# A minibinder against a spider HTH CENPB-type domain protein

## The starting design

The starting design was an 80-residue minibinder against an HTH CENPB-type domain-containing protein from Entelegynae, a group of spiders. The target sequence may represent one domain of that protein.

Target sequence: MSLTPEEQEIRCVQHWFRNWTQPQRAEFLNLLTEKYSPDTLDLGRNFESLRISSNCPSVFDCQLKQFSLWFDEWSFKGKENLNLKLLEVDRPFVELLYSKINLQNQK

Starting binder sequence: PPRPSFSESLFTLLGWYTDIIDKAKARGIATENDIAQYEAMKISVLEMLIDFAEGDPELKEKLEDLLEETLEALEEARAQ

Predicted starting complex, target first:
Amino acid sequence: MSLTPEEQEIRCVQHWFRNWTQPQRAEFLNLLTEKYSPDTLDLGRNFESLRISSNCPSVFDCQLKQFSLWFDEWSFKGKENLNLKLLEVDRPFVELLYSKINLQNQK
Amino acid sequence: PPRPSFSESLFTLLGWYTDIIDKAKARGIATENDIAQYEAMKISVLEMLIDFAEGDPELKEKLEDLLEETLEALEEARAQ
């Protein structure tokens, strides 16, 4: 039984997340919240995500860049699996993520 | 357009990490702790790539040589 590429990518991101510091997780939360925002979904602002500097300023920024490229190709089920994997590591993070997404939807 | 495979993505990351580490060392302003963290993350990518290279002994040997070099660099950074 082999993992799909999507499953491998999700597990890799979970591994990174497990090793990130709290400030790094806060930056990741901002990125995830933006990925779920109506503006990103409506305006195709993925061009901004895809317009990633050819010179990542840090290894963490490279991980976020690669995550963003992967996330944009994931199925809805894959995105849900990521949230389940993040929940295994940091439940308060996931609770805060859902809170922010819900606020975006309540105008 | 074809989506890169997981191993192709890891090779891209390896290149990015190597470039960042080289620039950080050349500038001389990065802390030794910063360098050690970068080398550790590069080691993690190399270990995953070596797992993917099981069917290619020549590639596996090259990756293992690079891993050994990176481990030495990590130890040098931590010795400061």

All structures and effects on binding described here were predicted by computation, not measured.

The binder lay against the target mainly through helix 1. At one end, binder F6 sat among target Q8, E9, C12 and W70, while binder S9 rested against target W70 and hydrogen-bonded to it. Just ahead of the helix, binder R3 formed a salt bridge with target E9. In the middle, binder L13 met target W16, C62 and Q66, and binder W16 met target C62 and K65. Farther along, binder Y17 covered target V59 and C62 and hydrogen-bonded to Q63, and binder I20 reached the target loop at C56 and S58.

Helix 2 ran alongside, placing binder Y38 and M41 against target V59, binder M48 against target C12, and binder F52 against target Q8.

Each design below was made from the best one so far, called the parent, and compared with it. Mutations always refer to binder positions.

## Helix 1 and the N-terminal loop

D19->G was expected to hurt binding badly. Binder D19, in helix 1, had no lasting contact with the target, yet the mutant could not be placed with confidence. Lost contacts therefore did not explain the result. Glycine favors helices poorly, so it may have loosened the helix that carried most of the interface.

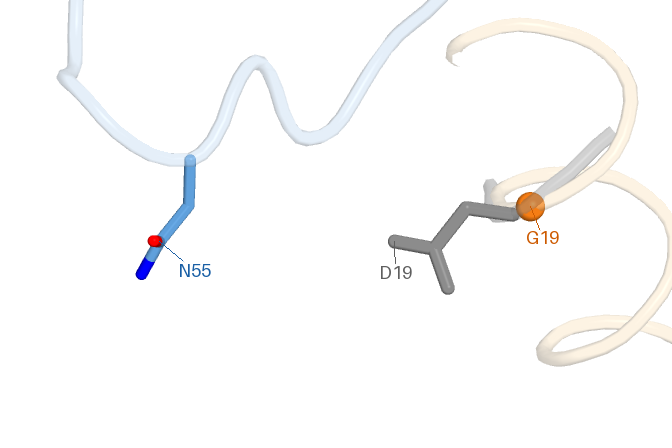
D19->G near target N55, with the old side chain in gray, the new one in orange and target residues in blue. The close-ups each come from a single predicted structure, whose polar contacts are dashed; a bond that most other predictions lack is treated as absent in the text.

The prediction for S9->Y was that it would hurt a great deal. The small binder serine had fitted against target W70 and hydrogen-bonded to it, and with tyrosine no reliable binding arrangement emerged. Tyrosine also has a hydroxyl, but carries it at the end of a large ring. That ring probably could not fit where the helix passed so close to the tryptophan.

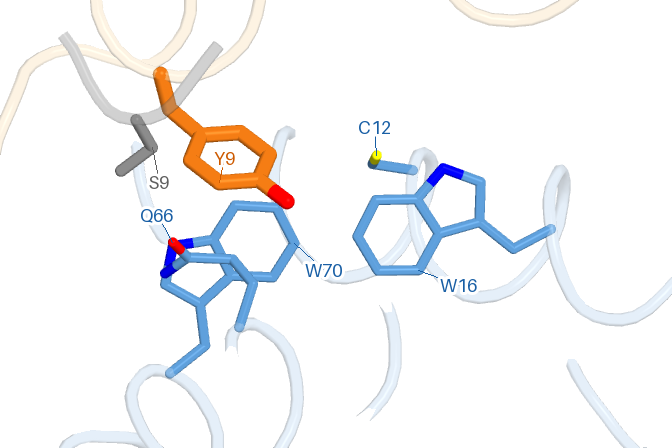
S9->Y with target C12, W16, Q66 and W70.

W16->V was also expected to hurt severely. The binder tryptophan had spread over target C62 and K65, whereas the valine mutant's position on the target was uncertain. An indole offers a broad surface to a cysteine and to the hydrocarbon stem of a lysine. Valine likely fell short of both, and it is less suited to a helix.

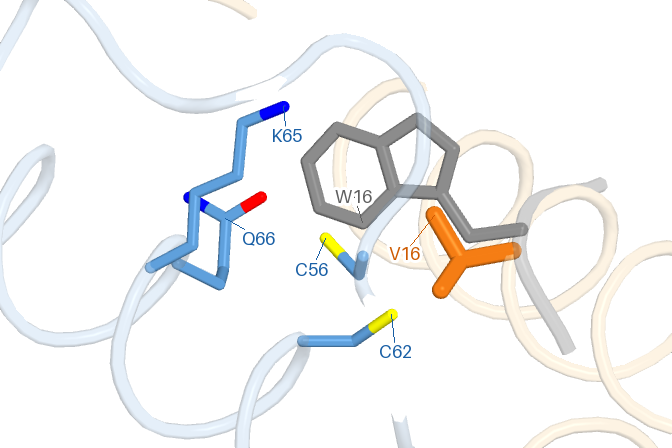
W16->V, laid onto the parent's pose, with target C56, C62, K65 and Q66.

With R3->I, the computed binding was hurt sharply. Binder R3 had reached from the N-terminal loop to pair with target E9, and without it the complex was no longer modelled convincingly. Isoleucine has neither the charge nor the length for that salt bridge, which suggested that this acidic edge of the target needed a suitable partner.

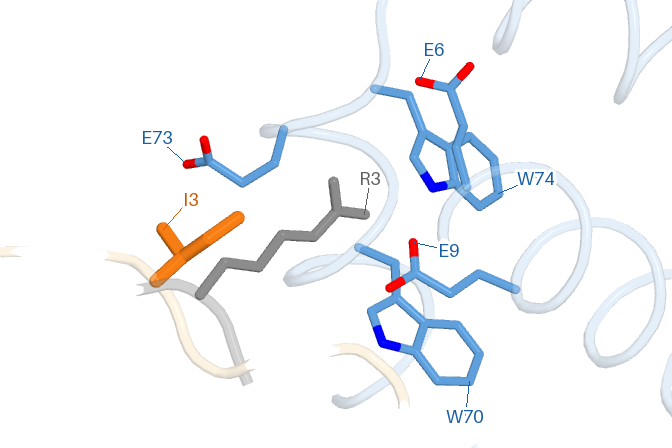
R3->I with target E6, E9, W70, E73 and W74.

F6->S + I20->T was expected to do major harm. These positions lay at opposite ends of the helix 1 contact strip, binder F6 among target Q8, E9, C12 and W70, and binder I20 against target C56 and S58. The double mutant had no dependable placement. Both mutations replaced hydrophobic side chains with smaller polar ones, plausibly weakening both ends, but this design could not apportion the loss.

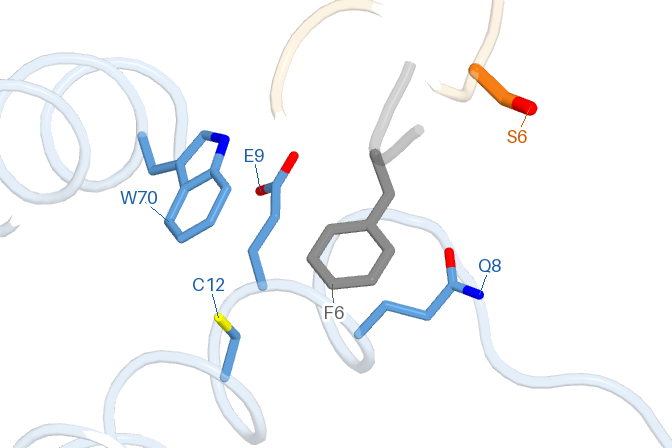
F6->S, laid onto the parent's pose, with target Q8, E9, C12 and W70.

## Side chains facing target V59, W70 and H15

K23->V + M41->I was expected to hurt, though less drastically. Binder K23 in helix 1 had made no consistent target contact, while binder M41 in helix 2 had leaned on target V59. How the mutant would sit was unclear. Both new residues branch at the beta carbon, which can strain a helix or crowd its neighbors, and either could have been responsible.

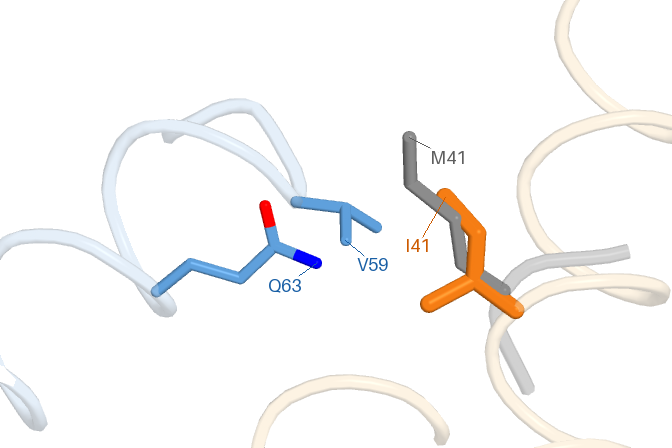
M41->I with target V59 and Q63.

F6->M hurt predicted binding heavily. The binder phenylalanine had filled the space bordered by target Q8, E9, C12 and W70, and methionine gave no trustworthy model of the complex. Methionine is hydrophobic and fairly large, so hydrophobicity alone did not appear sufficient. A flexible chain may have been a poor substitute for a flat, rigid ring beside target W70.

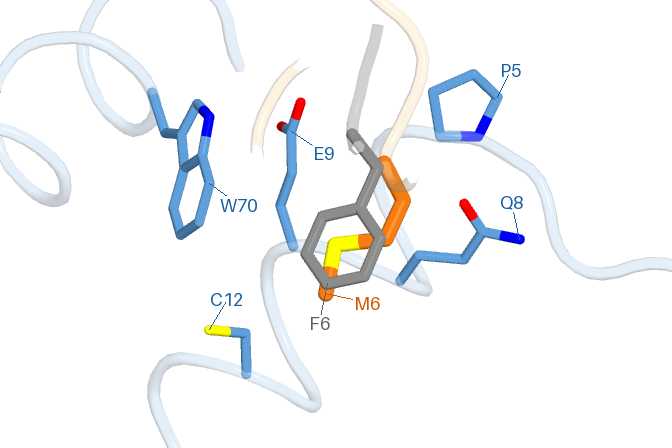
F6->M with target P5, Q8, E9, C12 and W70.

F6->I was likewise expected to hurt greatly. Isoleucine could not sustain a well-defined complex in place of the ring's contacts with target Q8, E9, C12 and W70. Its bulk sits close to the backbone and gives less reach. Taken together, the serine, methionine and isoleucine designs pointed to a need for phenylalanine's shape, although no other aromatic residue was tried.

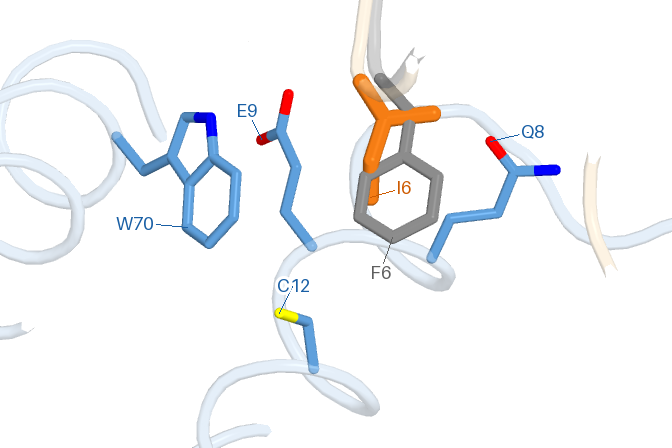
F6->I with target Q8, E9, C12 and W70.

For S44->L, the expectation was that it would hurt markedly. Binder S44, in helix 2, had only grazed target H15, and the leucine mutant could not be positioned reliably. So little contact was at stake that the incoming side chain seemed the likelier cause. A bulky nonpolar group may have fitted poorly beside the polar histidine.

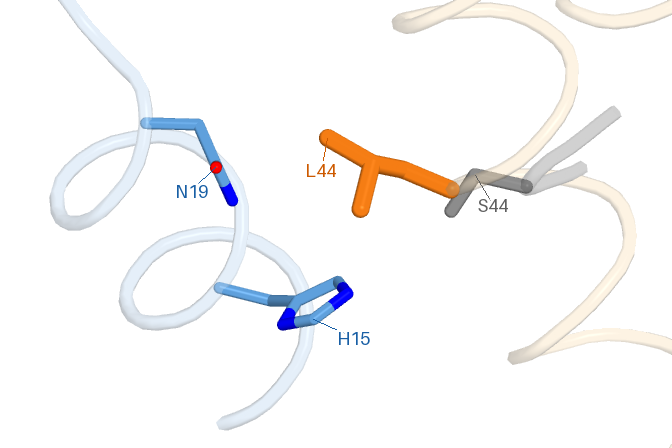
S44->L with target H15 and N19.

## The two ends of the interface

M41->A was expected to help, and this design became the parent. Alanine still touched target V59, as methionine had. Elsewhere, binder I20 gained contact with target P57, and binder Y38 formed a hydrogen bond to the P57 backbone. In exchange, binder L13 lost target Q66, binder W16 lost target C62, and binder Y17 lost its hydrogen bond to target Q63 in this model.

A small, helix-favoring residue may have let the binder settle toward the target loop. That reading would also fit the earlier result with the bulkier isoleucine, although that design carried a second mutation.

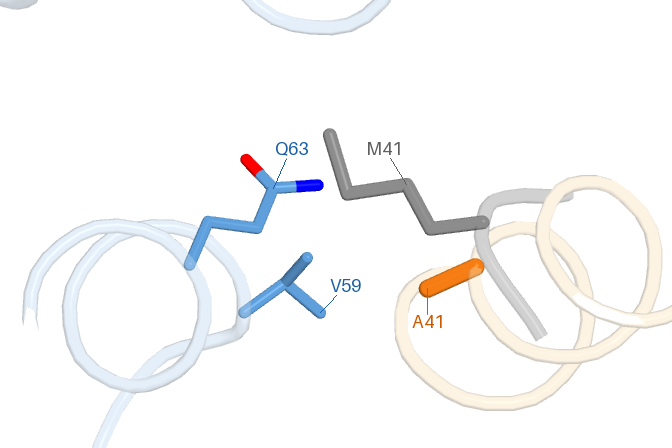
M41->A with target V59 and Q63.

R3->K + S9->N was expected to hurt substantially. In the parent, binder R3 paired with target E9 and also lay against E73, while binder S9 kept its close contact and hydrogen bond with target W70. The mutant yielded no credible arrangement, despite retaining a positive charge and a hydrogen-bonding group. Lysine lacks arginine's broad guanidinium group, and asparagine is larger than serine. Geometry may thus have mattered at either position, but the two effects were not separated.

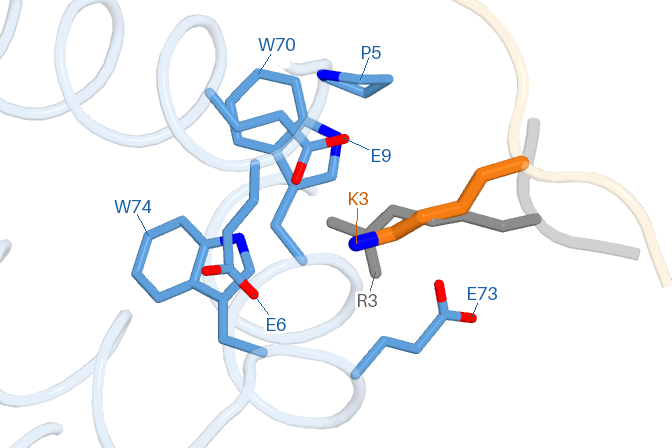
R3->K with target P5, E6, E9, W70, E73 and W74.

The mutation I20->V was expected to help and was carried forward alongside A41. Valine kept the contact with target P57 while being one carbon smaller. Binder D34 came into contact with target C56, and binder Y38 added a hydrogen bond to the target S58 backbone, although binder L13 lost touch with target C62. As at position 41, trimming a side chain while keeping it nonpolar seemed to allow a closer approach to the loop.

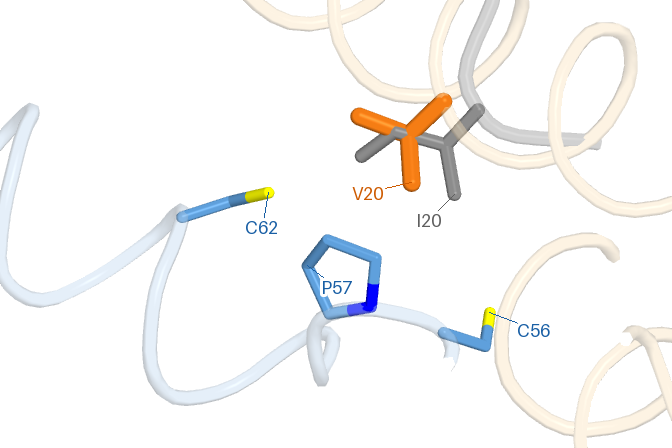
I20->V with target C56, P57 and C62.

Y17->F was expected to hurt considerably. In the current parent, binder Y17 again hydrogen-bonded to target Q63 while covering V59 and C62. Phenylalanine preserved the ring contacts but had no hydroxyl for that bond. The loop contacts suffered too: binder V20 lost target P57, binder D34 lost target C56, and binder Y38 lost its bond to the target S58 backbone. The hydroxyl probably helped to hold this end of the binder in register, even though its bond had not appeared in every model.

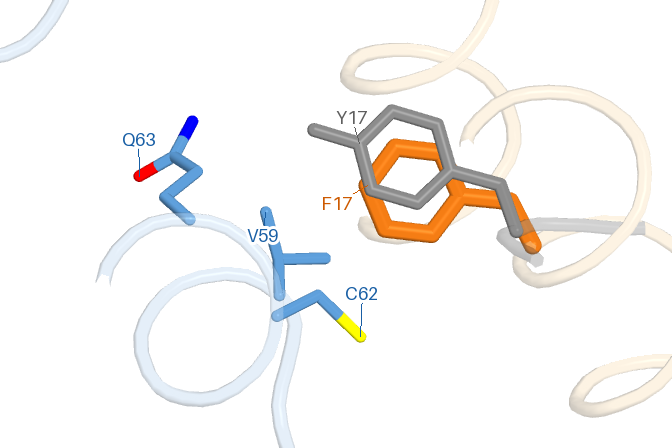
Y17->F with target V59, C62 and Q63.

## Along helices 2 and 1

Y38->D + S44->D was expected to help, making it the next parent. Binder Y38 had lain across target P57, S58, V59 and C62 and hydrogen-bonded to the P57 and S58 backbone, whereas aspartate merely brushed V59. At binder position 44, aspartate kept the hydrogen bond that serine by then made to target H15 and added closer contact with that residue. Binder L13 regained target C62, binder W16 reached target C56 and binder V20 reached target S58, while binder D34 lost target C56.

A carboxylate is a good partner for histidine, consistent with position 44 preferring a polar residue to leucine. Removing the tyrosine may also have left room for helix 1 to meet the loop. Neither mutation was tested alone, so the gain belonged to the pair.

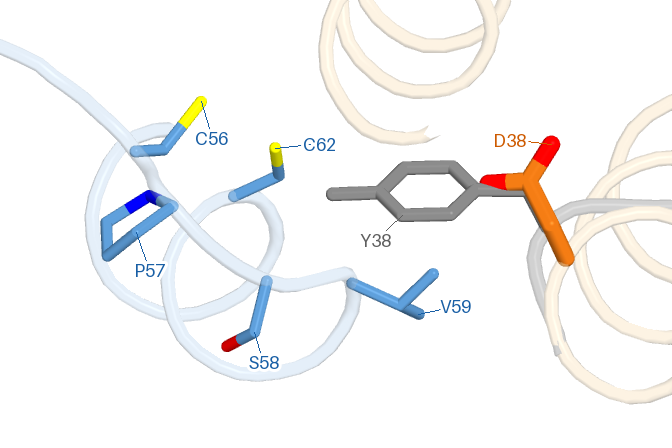
Y38->D with target C56, P57, S58, V59 and C62.

I43->V was expected to make no real difference, and the parent was retained. Neither side chain at this helix 2 position engaged the target consistently. Binder W16 lost a contact with target Q66, with no evident cost. The mutation was conservative and apparently left the binding surface largely intact.

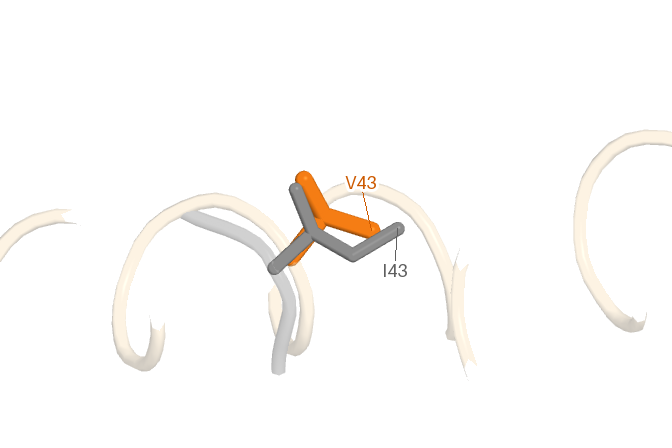
I43->V, with no target residue close enough to be drawn.

Predicted binding was neither helped nor hurt appreciably by F11->M, which was not kept. This helix 1 position made no persistent target contact with either residue. The same substitution had been very costly at binder position 6, which suggested that the ring mattered there because it faced the target.

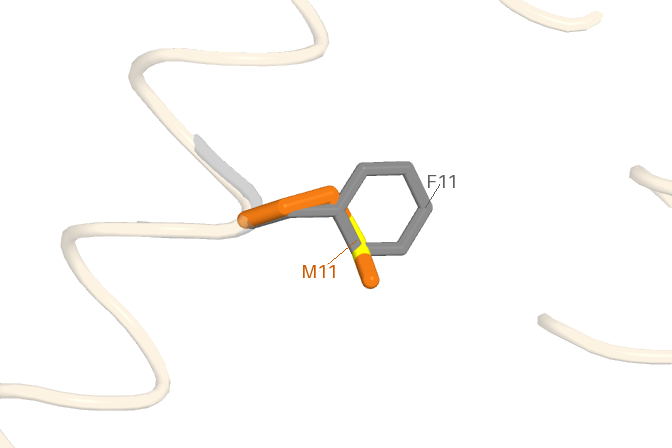
F11->M, with no target residue close enough to be drawn.

## The resulting design

The best design overall carried I20->V + Y38->D + M41->A + S44->D. Its predicted binding was far better than that of the starting design, and its interface was modelled with confidence.

Final binder sequence: PPRPSFSESLFTLLGWYTDVIDKAKARGIATENDIAQDEAAKIDVLEMLIDFAEGDPELKEKLEDLLEETLEALEEARAQ

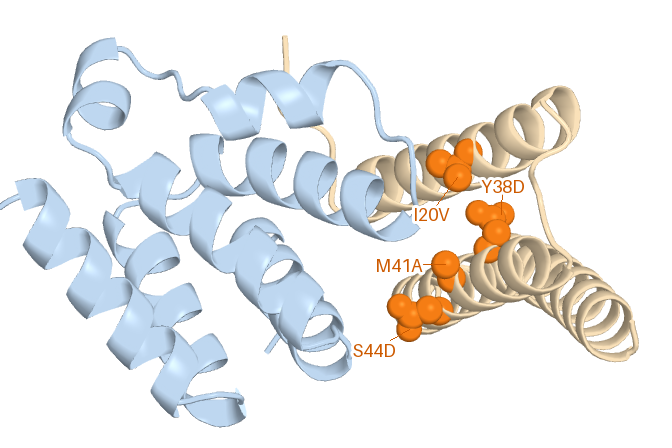
The whole final complex, with the target in pale blue, the binder in pale orange and the side chains that differ from the start as orange spheres.

## What the target favors

The predictions favored keeping the central strip of helix 1 intact. That meant phenylalanine at binder position 6 beside target C12 and W70, a small serine at 9 against target W70, tryptophan at 16 over target C62 and K65, and tyrosine at 17 with its hydroxyl available to target Q63. Arginine was favored at binder position 3, opposite target E9. Binder L13, M48 and F52 supplied further hydrophobic contact but were never varied.

Around target residues 56 to 59, the predictions favored compact side chains, with valine at binder position 20 and alanine at 41. Aspartate at binder position 44, facing target H15, was favored together with aspartate at 38.

The predictions argued against replacing the interface aromatics with aliphatic residues, removing the Y17 hydroxyl or the R3 charge, putting a large ring at position 9 or leucine at 44, and introducing glycine into helix 1, even at a position with no steady hold on the target.